# Antibody mutations against a heavy-metal-associated domain

The target was a heavy-metal-associated domain-containing protein from Micromonosporaceae.

Target sequence: MHEAVTYHLIVSGLSGVLDAVSVNDTLQGLPGVHHAHTSARTGRCVVDADPTTCDPQQLATALTIAGYPTEVEHP

Starting Fv, with heavy chain (HC) and light chain (LC) each numbered sequentially: VH: EVQLVESGGGLVQPGGSLRLSCAASGFTNDYAAMHWVRQAPGKGLEWVASIDLLSFKTYYADSVKGRFTISADTSKNTAYLQMNSLRAEDTAVYYCARQDDDEENPGDPLAYWGQGTLVTVSS VL: DIQMTQSPSSLSASVGDRVTITCRASQSISNYLAWYQQKPGKAPKLLIYSASSLESGVPSRFSGSRSGTDFTLTISSLQPEDFATYYCQQNLSMPYTFGQGTKVEIK

Computed backbone of the complex, before any changes:
Amino acid sequence: MHEAVTYHLIVSGLSGVLDAVSVNDTLQGLPGVHHAHTSARTGRCVVDADPTTCDPQQLATALTIAGYPTEVEHP
Amino acid sequence: EVQLVESGGGLVQPGGSLRLSCAASGFTNDYAAMHWVRQAPGKGLEWVASIDLLSFKTYYADSVKGRFTISADTSKNTAYLQMNSLRAEDTAVYYCARQDDDEENPGDPLAYWGQGTLVTVSS
Amino acid sequence: DIQMTQSPSSLSASVGDRVTITCRASQSISNYLAWYQQKPGKAPKLLIYSASSLESGVPSRFSGSRSGTDFTLTISSLQPEDFATYYCQQNLSMPYTFGQGTKVEIK
Repeated sequence: MHEAVTYHLIVSGLSGVLDAVSVNDTLQGLPGVHHAHTSARTGRCVVDADPTTCDPQQLATALTIAGYPTEVEHP
Repeated sequence: EVQLVESGGGLVQPGGSLRLSCAASGFTNDYAAMHWVRQAPGKGLEWVASIDLLSFKTYYADSVKGRFTISADTSKNTAYLQMNSLRAEDTAVYYCARQDDDEENPGDPLAYWGQGTLVTVSS
Repeated sequence: DIQMTQSPSSLSASVGDRVTITCRASQSISNYLAWYQQKPGKAPKLLIYSASSLESGVPSRFSGSRSGTDFTLTISSLQPEDFATYYCQQNLSMPYTFGQGTKVEIK
């Protein structure tokens, strides 16, 4: 029952496709992140993470500090 | 059909300049980056430069920074590599490469490669 | 910079052999790892993307796997057309970096 979960984030400040790579690199360095991918066109970011060590608001805060204003997307 | 074709290689003396072109065809959008990757004779692959086709931001390997300039003209579907102050160690086959049109994964691998153009820097 | 250490630098094998090539990243790169095949005088050809996903048109004898920062390309039964040089590449962050290459030769 301790499977990875999928978080959804909305990332602003992406000016091109390679900024999305920079977003993925930033998330890579955070505890509990298994995989992330980010659409440069839409700003939609999907993160597979360990929910016991990774909180989606902490991800959004880290990206915002890195210069990419980010919010957690809630269904 | 998707295609990348390099041109502009040749023999040049140290300190000289050369401009490479990479003509792209068959791609459906510009949600990608264009890359130059080089391979010295008998050696491995080395990334040289990239240009983001959406933002036109440019990125360079330290070995070429300040000497090479990557640019793109999306109206001609062409990327360029202006190489100045050339050195013997710049001798290589230069490939242009591009990821697939899958913008959902912008760090995608280099799915499309040209056949390369040889640059020889020799006295 | 993320360094990619590839091994072995060369190997000799016979048709039908199982071949394994490894690549280690100096830091975590998640699944942002690709494998390329290059034959003499030709451009590299993408084989595997996202560490384990097979590119369209690539024979199923090729497979990729990941364990932490260690990545493996496996050819389950080597064919004559597989004698080539193989490169891994991380595509997480710039500068993009390649392994040094593994030349697979006829024994």

All structures and binding effects were predicted by computation, and none was measured.

## CDR-H2 and the start of the target helix

Relative to the starting parent, HC S55R/LC S93N weakened the predicted interaction. HC Ser55 had rested against target loop residue Ser15, while LC Ser93 only grazed target Asp25. Arginine may have been too large beside the loop, but the variant yielded no reliable pose.

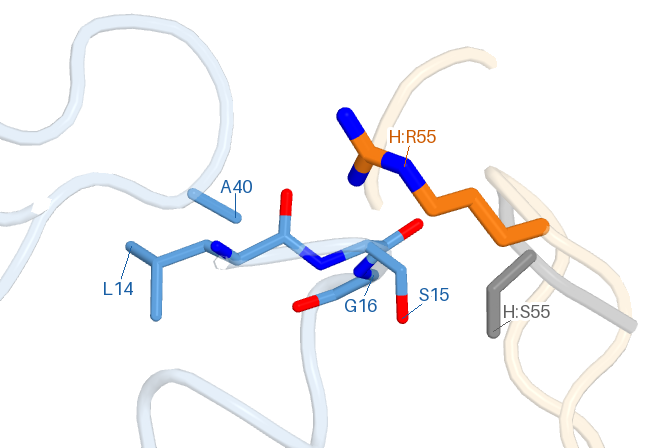
HC S55R overlaid on the parent's pose near target Ser15 and Gly16, with the old side chain gray, the new orange and target residues blue. Here and below, any dashes link polar atoms that lie close in one sampled model; the text follows the consensus of the predictions, so the two can differ.

In the HC D52R/L54V variant, modelled binding was weaker than in the parent. HC Asp52 had hydrogen-bonded to the backbone of target Val17 and Leu18, and HC Leu54 had covered target Gly16. Although the new pose was uncertain, arginine is poorly suited to replacing a short hydrogen-bond acceptor.

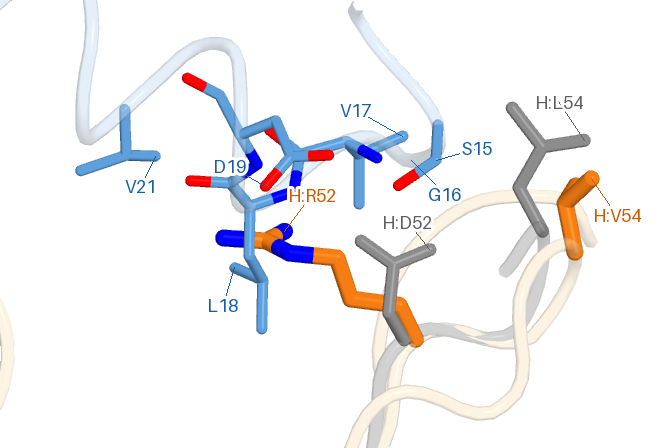
HC D52R/L54V overlaid on the parent's pose near target Gly16, Val17 and Leu18.

HC S55F/Y59T seemed to hurt predicted binding. It added bulk beside target Ser15 and removed the HC Tyr59 ring that lay against target Leu18. Without a dependable pose, neither mutation could be singled out.

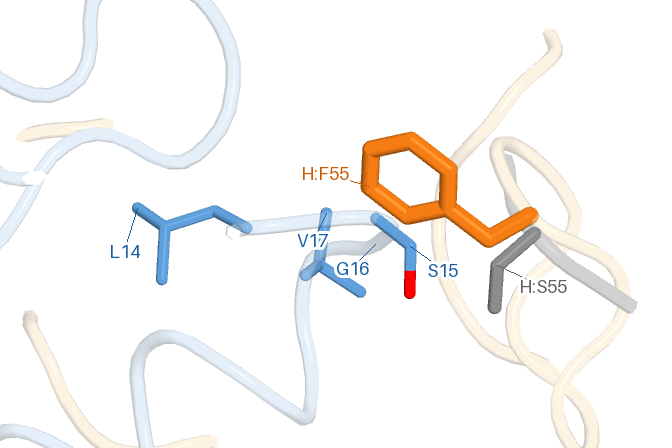
HC S55F overlaid on the parent's pose near target Ser15 and Gly16.

## CDR-L3, CDR-H3 and their surroundings

Set against the parent, LC N91I/L92M showed far superior predicted binding and became the new parent. LC Met92 reached target helix residue Gln28, whereas leucine had contacted Asp25. LC Ile91 made no persistent contact, although asparagine had brushed target Val21. Elsewhere, HC Tyr31 gained target Ala40, and HC Asp101 met target Val17 and hydrogen-bonded to Ser39, suggesting that the whole Fv had settled differently.

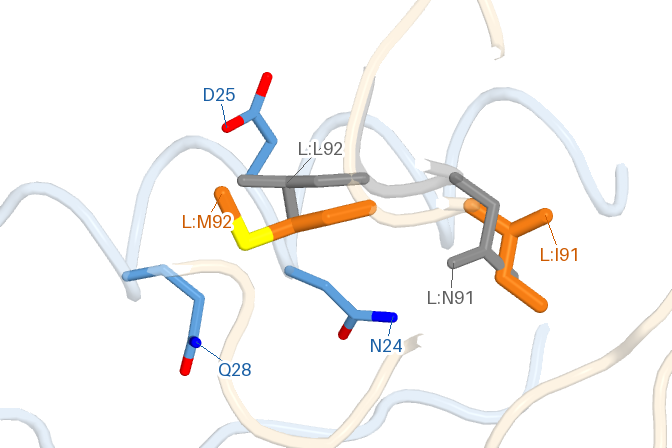
LC N91I/L92M with target Asn24, Asp25 and Gln28.

HC S55R/E103S sharply reduced predicted binding and left no credible pose. In this parent, HC Ser55 shared a backbone hydrogen bond with target Ser15, which arginine might have disturbed. HC Glu103 only skimmed target Ser39 and Thr42, though its charge may have complemented nearby Arg41.

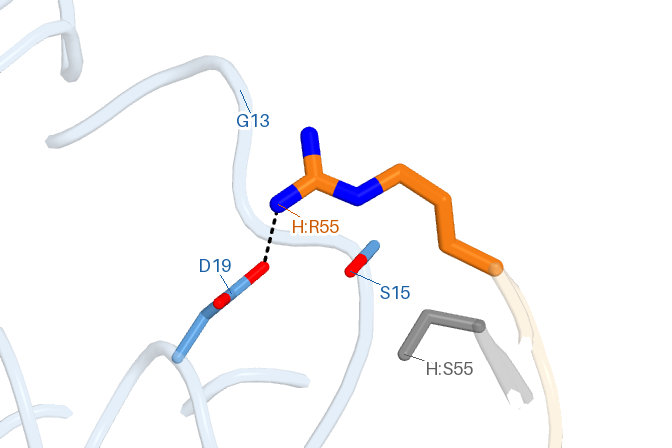
HC S55R with target Gly13, Ser15 and Asp19.

LC M92L/Y96H left the predicted interaction about as strong as the parent's and was not retained. LC Leu92 lay along target Asn24, Asp25 and Gln28. LC His96 kept tyrosine's slight contact with target Val21 but not Leu18, and LC Asn31 gained a hydrogen bond to target His35. Methionine thus appeared dispensable at LC 92, at least alongside His96.

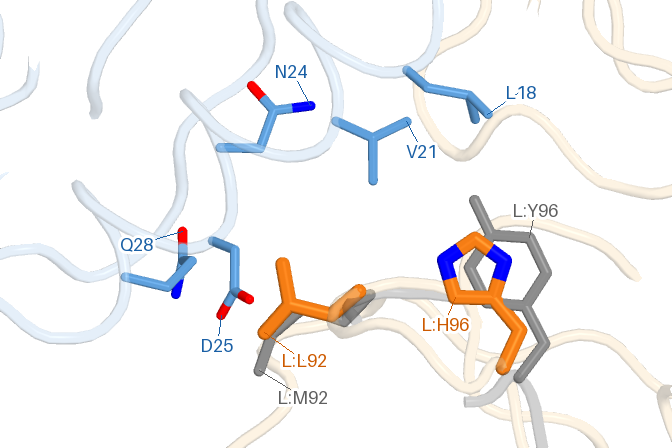
LC M92L/Y96H with target Leu18, Val21, Asn24, Asp25 and Gln28.

With HC E103R/G107A, modelled binding was much weaker than in the parent. HC Arg103 found no stable partner, perhaps repelled by target Arg41, and the glancing contact of HC 107 moved from target His37 to Val21. HC Asp52 gained packing on target Val17, but HC Tyr31 lost Ala40 and HC Ser55 lost its backbone bond to Ser15.

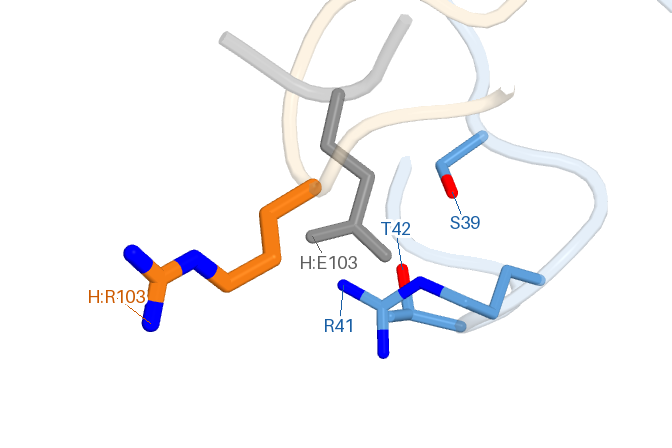
HC E103R with target Ser39, Arg41 and Thr42.

## CDR-H1, CDR-L1 and neighbouring positions

HC A32L/LC Y96H appeared to harm predicted binding severely, leaving the pose unresolved. Because LC His96 had been tolerated earlier, the likelier cause was leucine at HC 32, where alanine had only brushed target Val17 and space may have been limited.

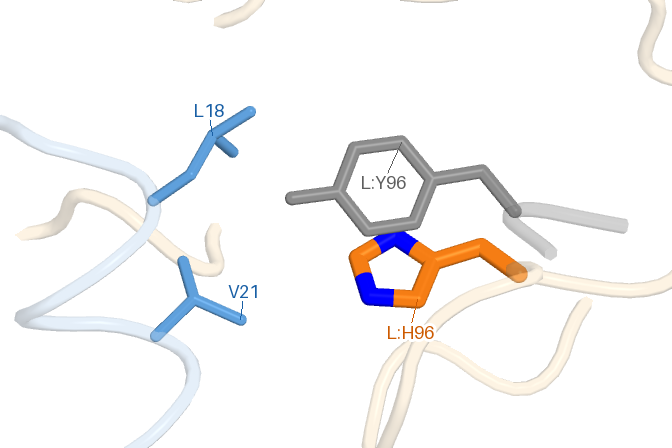
LC Y96H with target Leu18 and Val21.

The HC A32Y/I51Y variant was predicted to be far inferior to the parent, with no trustworthy pose. The original residues made only marginal contact with target Val17 and Leu18, respectively, so the added rings may have distorted the binder's own loops.

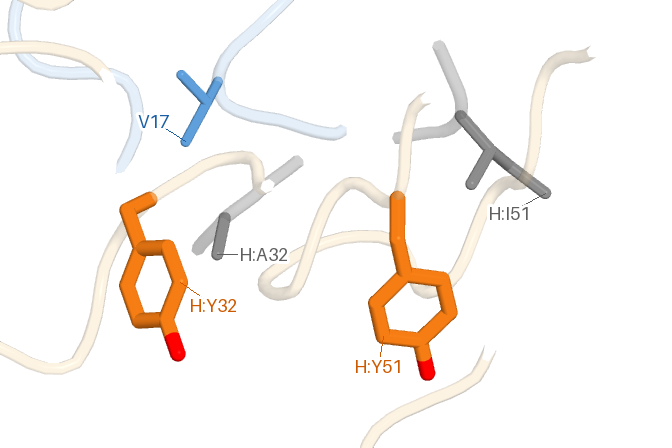
HC A32Y/I51Y with target Val17.

HC I51L/LC Y32M greatly reduced expected binding. HC Ile51 had been peripheral, but LC Tyr32 had bridged the target's helix and strand, packing against Asn24, His35 and His37 and hydrogen-bonding to Asn24 and the Ala36 backbone. No firm pose emerged, plausibly because methionine offered neither ring nor hydroxyl.

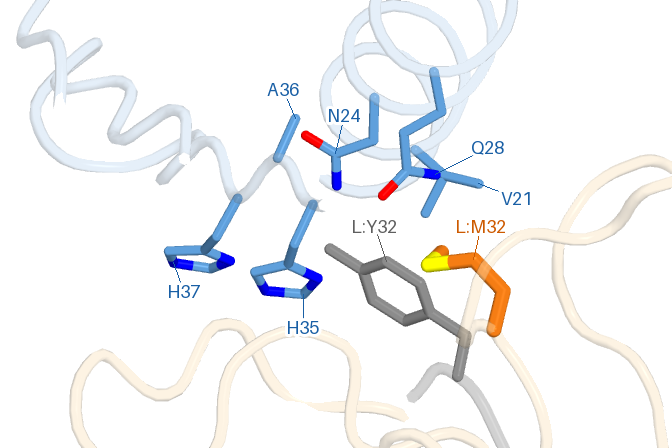
LC Y32M with target Asn24, His35, Ala36 and His37.

HC S55T/LC Y32N made the predicted interaction much weaker than the parent's, again without a reliable pose. Asparagine can form hydrogen bonds but probably lacked the reach and flat surface of LC Tyr32. The branched threonine beside target Ser15 may also have contributed.

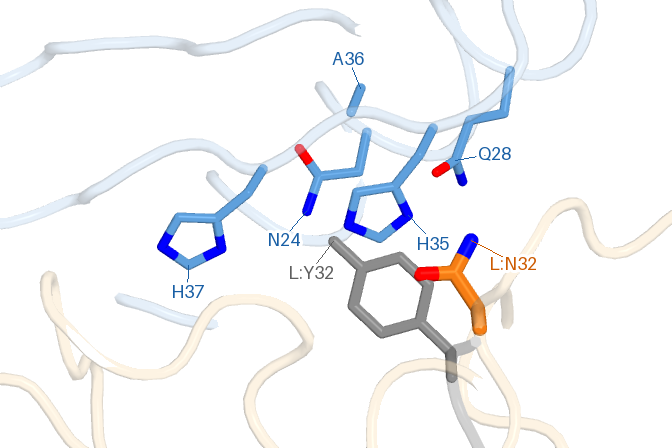
LC Y32N with target Asn24, His35, Ala36 and His37.

## The heavy chain around target Val17 and Leu18

In the HC Y31F/D52N variant, predicted binding was stronger, and it became the parent. HC Phe31 kept target Ala40 and Arg41, added Ser15 and Gly16, and formed a backbone hydrogen bond with Val17. HC Asn52 retained the backbone bond to target Leu18 but not Val17; its neutrality may have suited the nearby target Asp19. HC Gln99 and Asp108 gained target Val17 and HC His35 gained Leu18, while HC Leu54 and Ser55 lost their loop contacts.

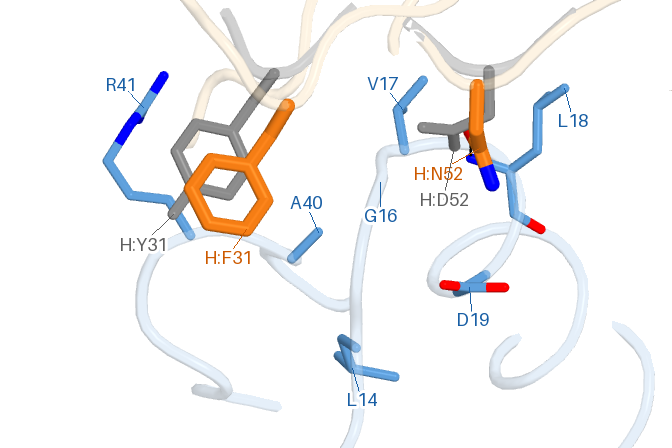
HC Y31F/D52N with target Gly16, Val17, Leu18, Asp19, Ala40 and Arg41.

HC K57N/E103K seemed highly detrimental to predicted binding, and its pose was indeterminate. HC Lys57 had only grazed target Asp19, whereas HC Glu103 had packed against target Ser39. As in the earlier variants at HC 103, a negative charge was lost near target Arg41, a possible shared cause.

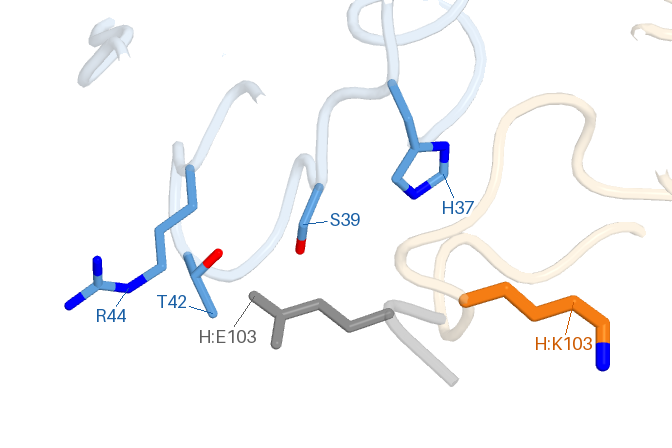
HC E103K overlaid on the parent's pose near target His37, Ser39, Thr42 and Arg44.

Compared with the parent, HC F31Y/D108N showed superior modelled binding and replaced it. The restored HC Tyr31 kept the backbone bond to target Val17 and packing on Ala40 and Arg41, but relinquished Ser15 and Gly16. HC Asn108 contacted target Val17 as aspartate had. The contacts did not explain the gain, although a neutral amide may be cheaper to bury beside valine.

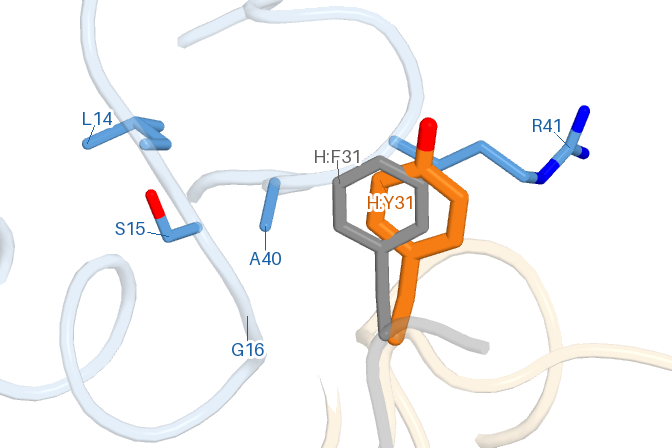
HC F31Y with target Ser15, Gly16, Ala40 and Arg41.

HC N52M/LC Y96N reduced predicted binding and was discarded. HC Met52 packed against target Gly16, Leu18 and Asp19 but lost the backbone hydrogen bond, and LC Asn96 lost tyrosine's light contacts with target Leu18 and Val21. New contacts from HC Tyr31 and Ser55 to target Ser15 apparently did not compensate.

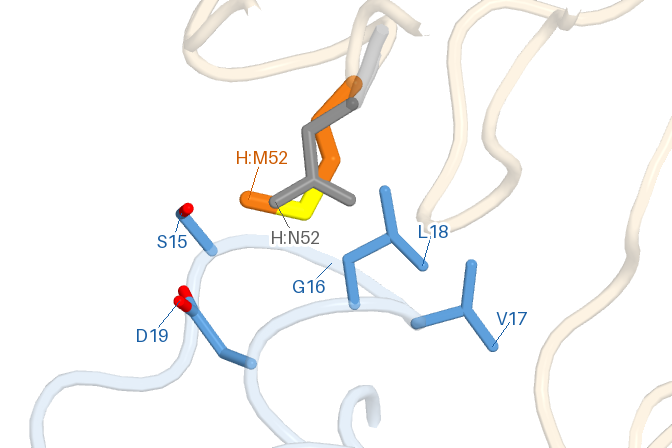
HC N52M with target Gly16, Leu18 and Asp19.

## Requirements of the target surface

The best design carried HC D52N/D108N and LC N91I/L92M. It had a confidently modelled interface and far better predicted binding than the starting Fv.

Final sequence: VH: EVQLVESGGGLVQPGGSLRLSCAASGFTNDYAAMHWVRQAPGKGLEWVASINLLSFKTYYADSVKGRFTISADTSKNTAYLQMNSLRAEDTAVYYCARQDDDEENPGNPLAYWGQGTLVTVSS VL: DIQMTQSPSSLSASVGDRVTITCRASQSISNYLAWYQQKPGKAPKLLIYSASSLESGVPSRFSGSRSGTDFTLTISSLQPEDFATYYCQQIMSMPYTFGQGTKVEIK

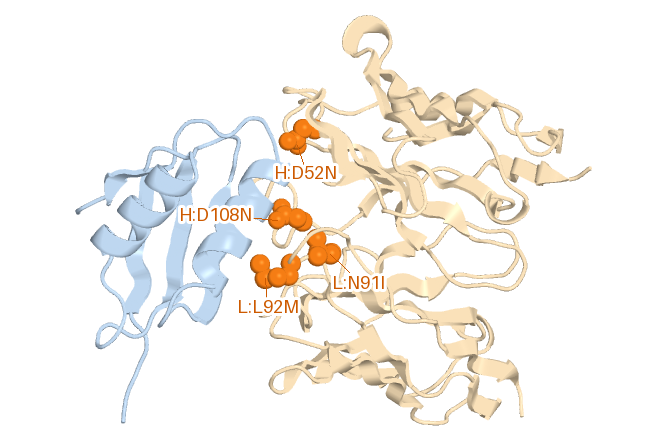
The final complex, with the target pale blue, the binder pale orange and side chains differing from the start as orange spheres.

Because mutations were paired, individual preferences remained inferences. The predictions favored enclosing target Val17 and Leu18 with HC Ala33, Tyr59, Gln99 and a neutral Asn108, together with a short hydrogen-bonding residue at HC 52. They favored an aromatic ring at HC 31 against target Ala40 and Arg41, and an acidic CDR-H3, where Asp101 bonded to target Ser39 and the adjoining loop backbone, Asp102 to His37 and Glu104 to Arg41. On the LC, they favored Tyr32 between target Asn24 and the His35 strand, and methionine or leucine at position 92 along the helix, beside Ile91.

The predictions argued against enlarging HC Ala32 or Ser55, placing long side chains at HC 52, and replacing HC Ile51, HC Glu103 or LC Tyr32.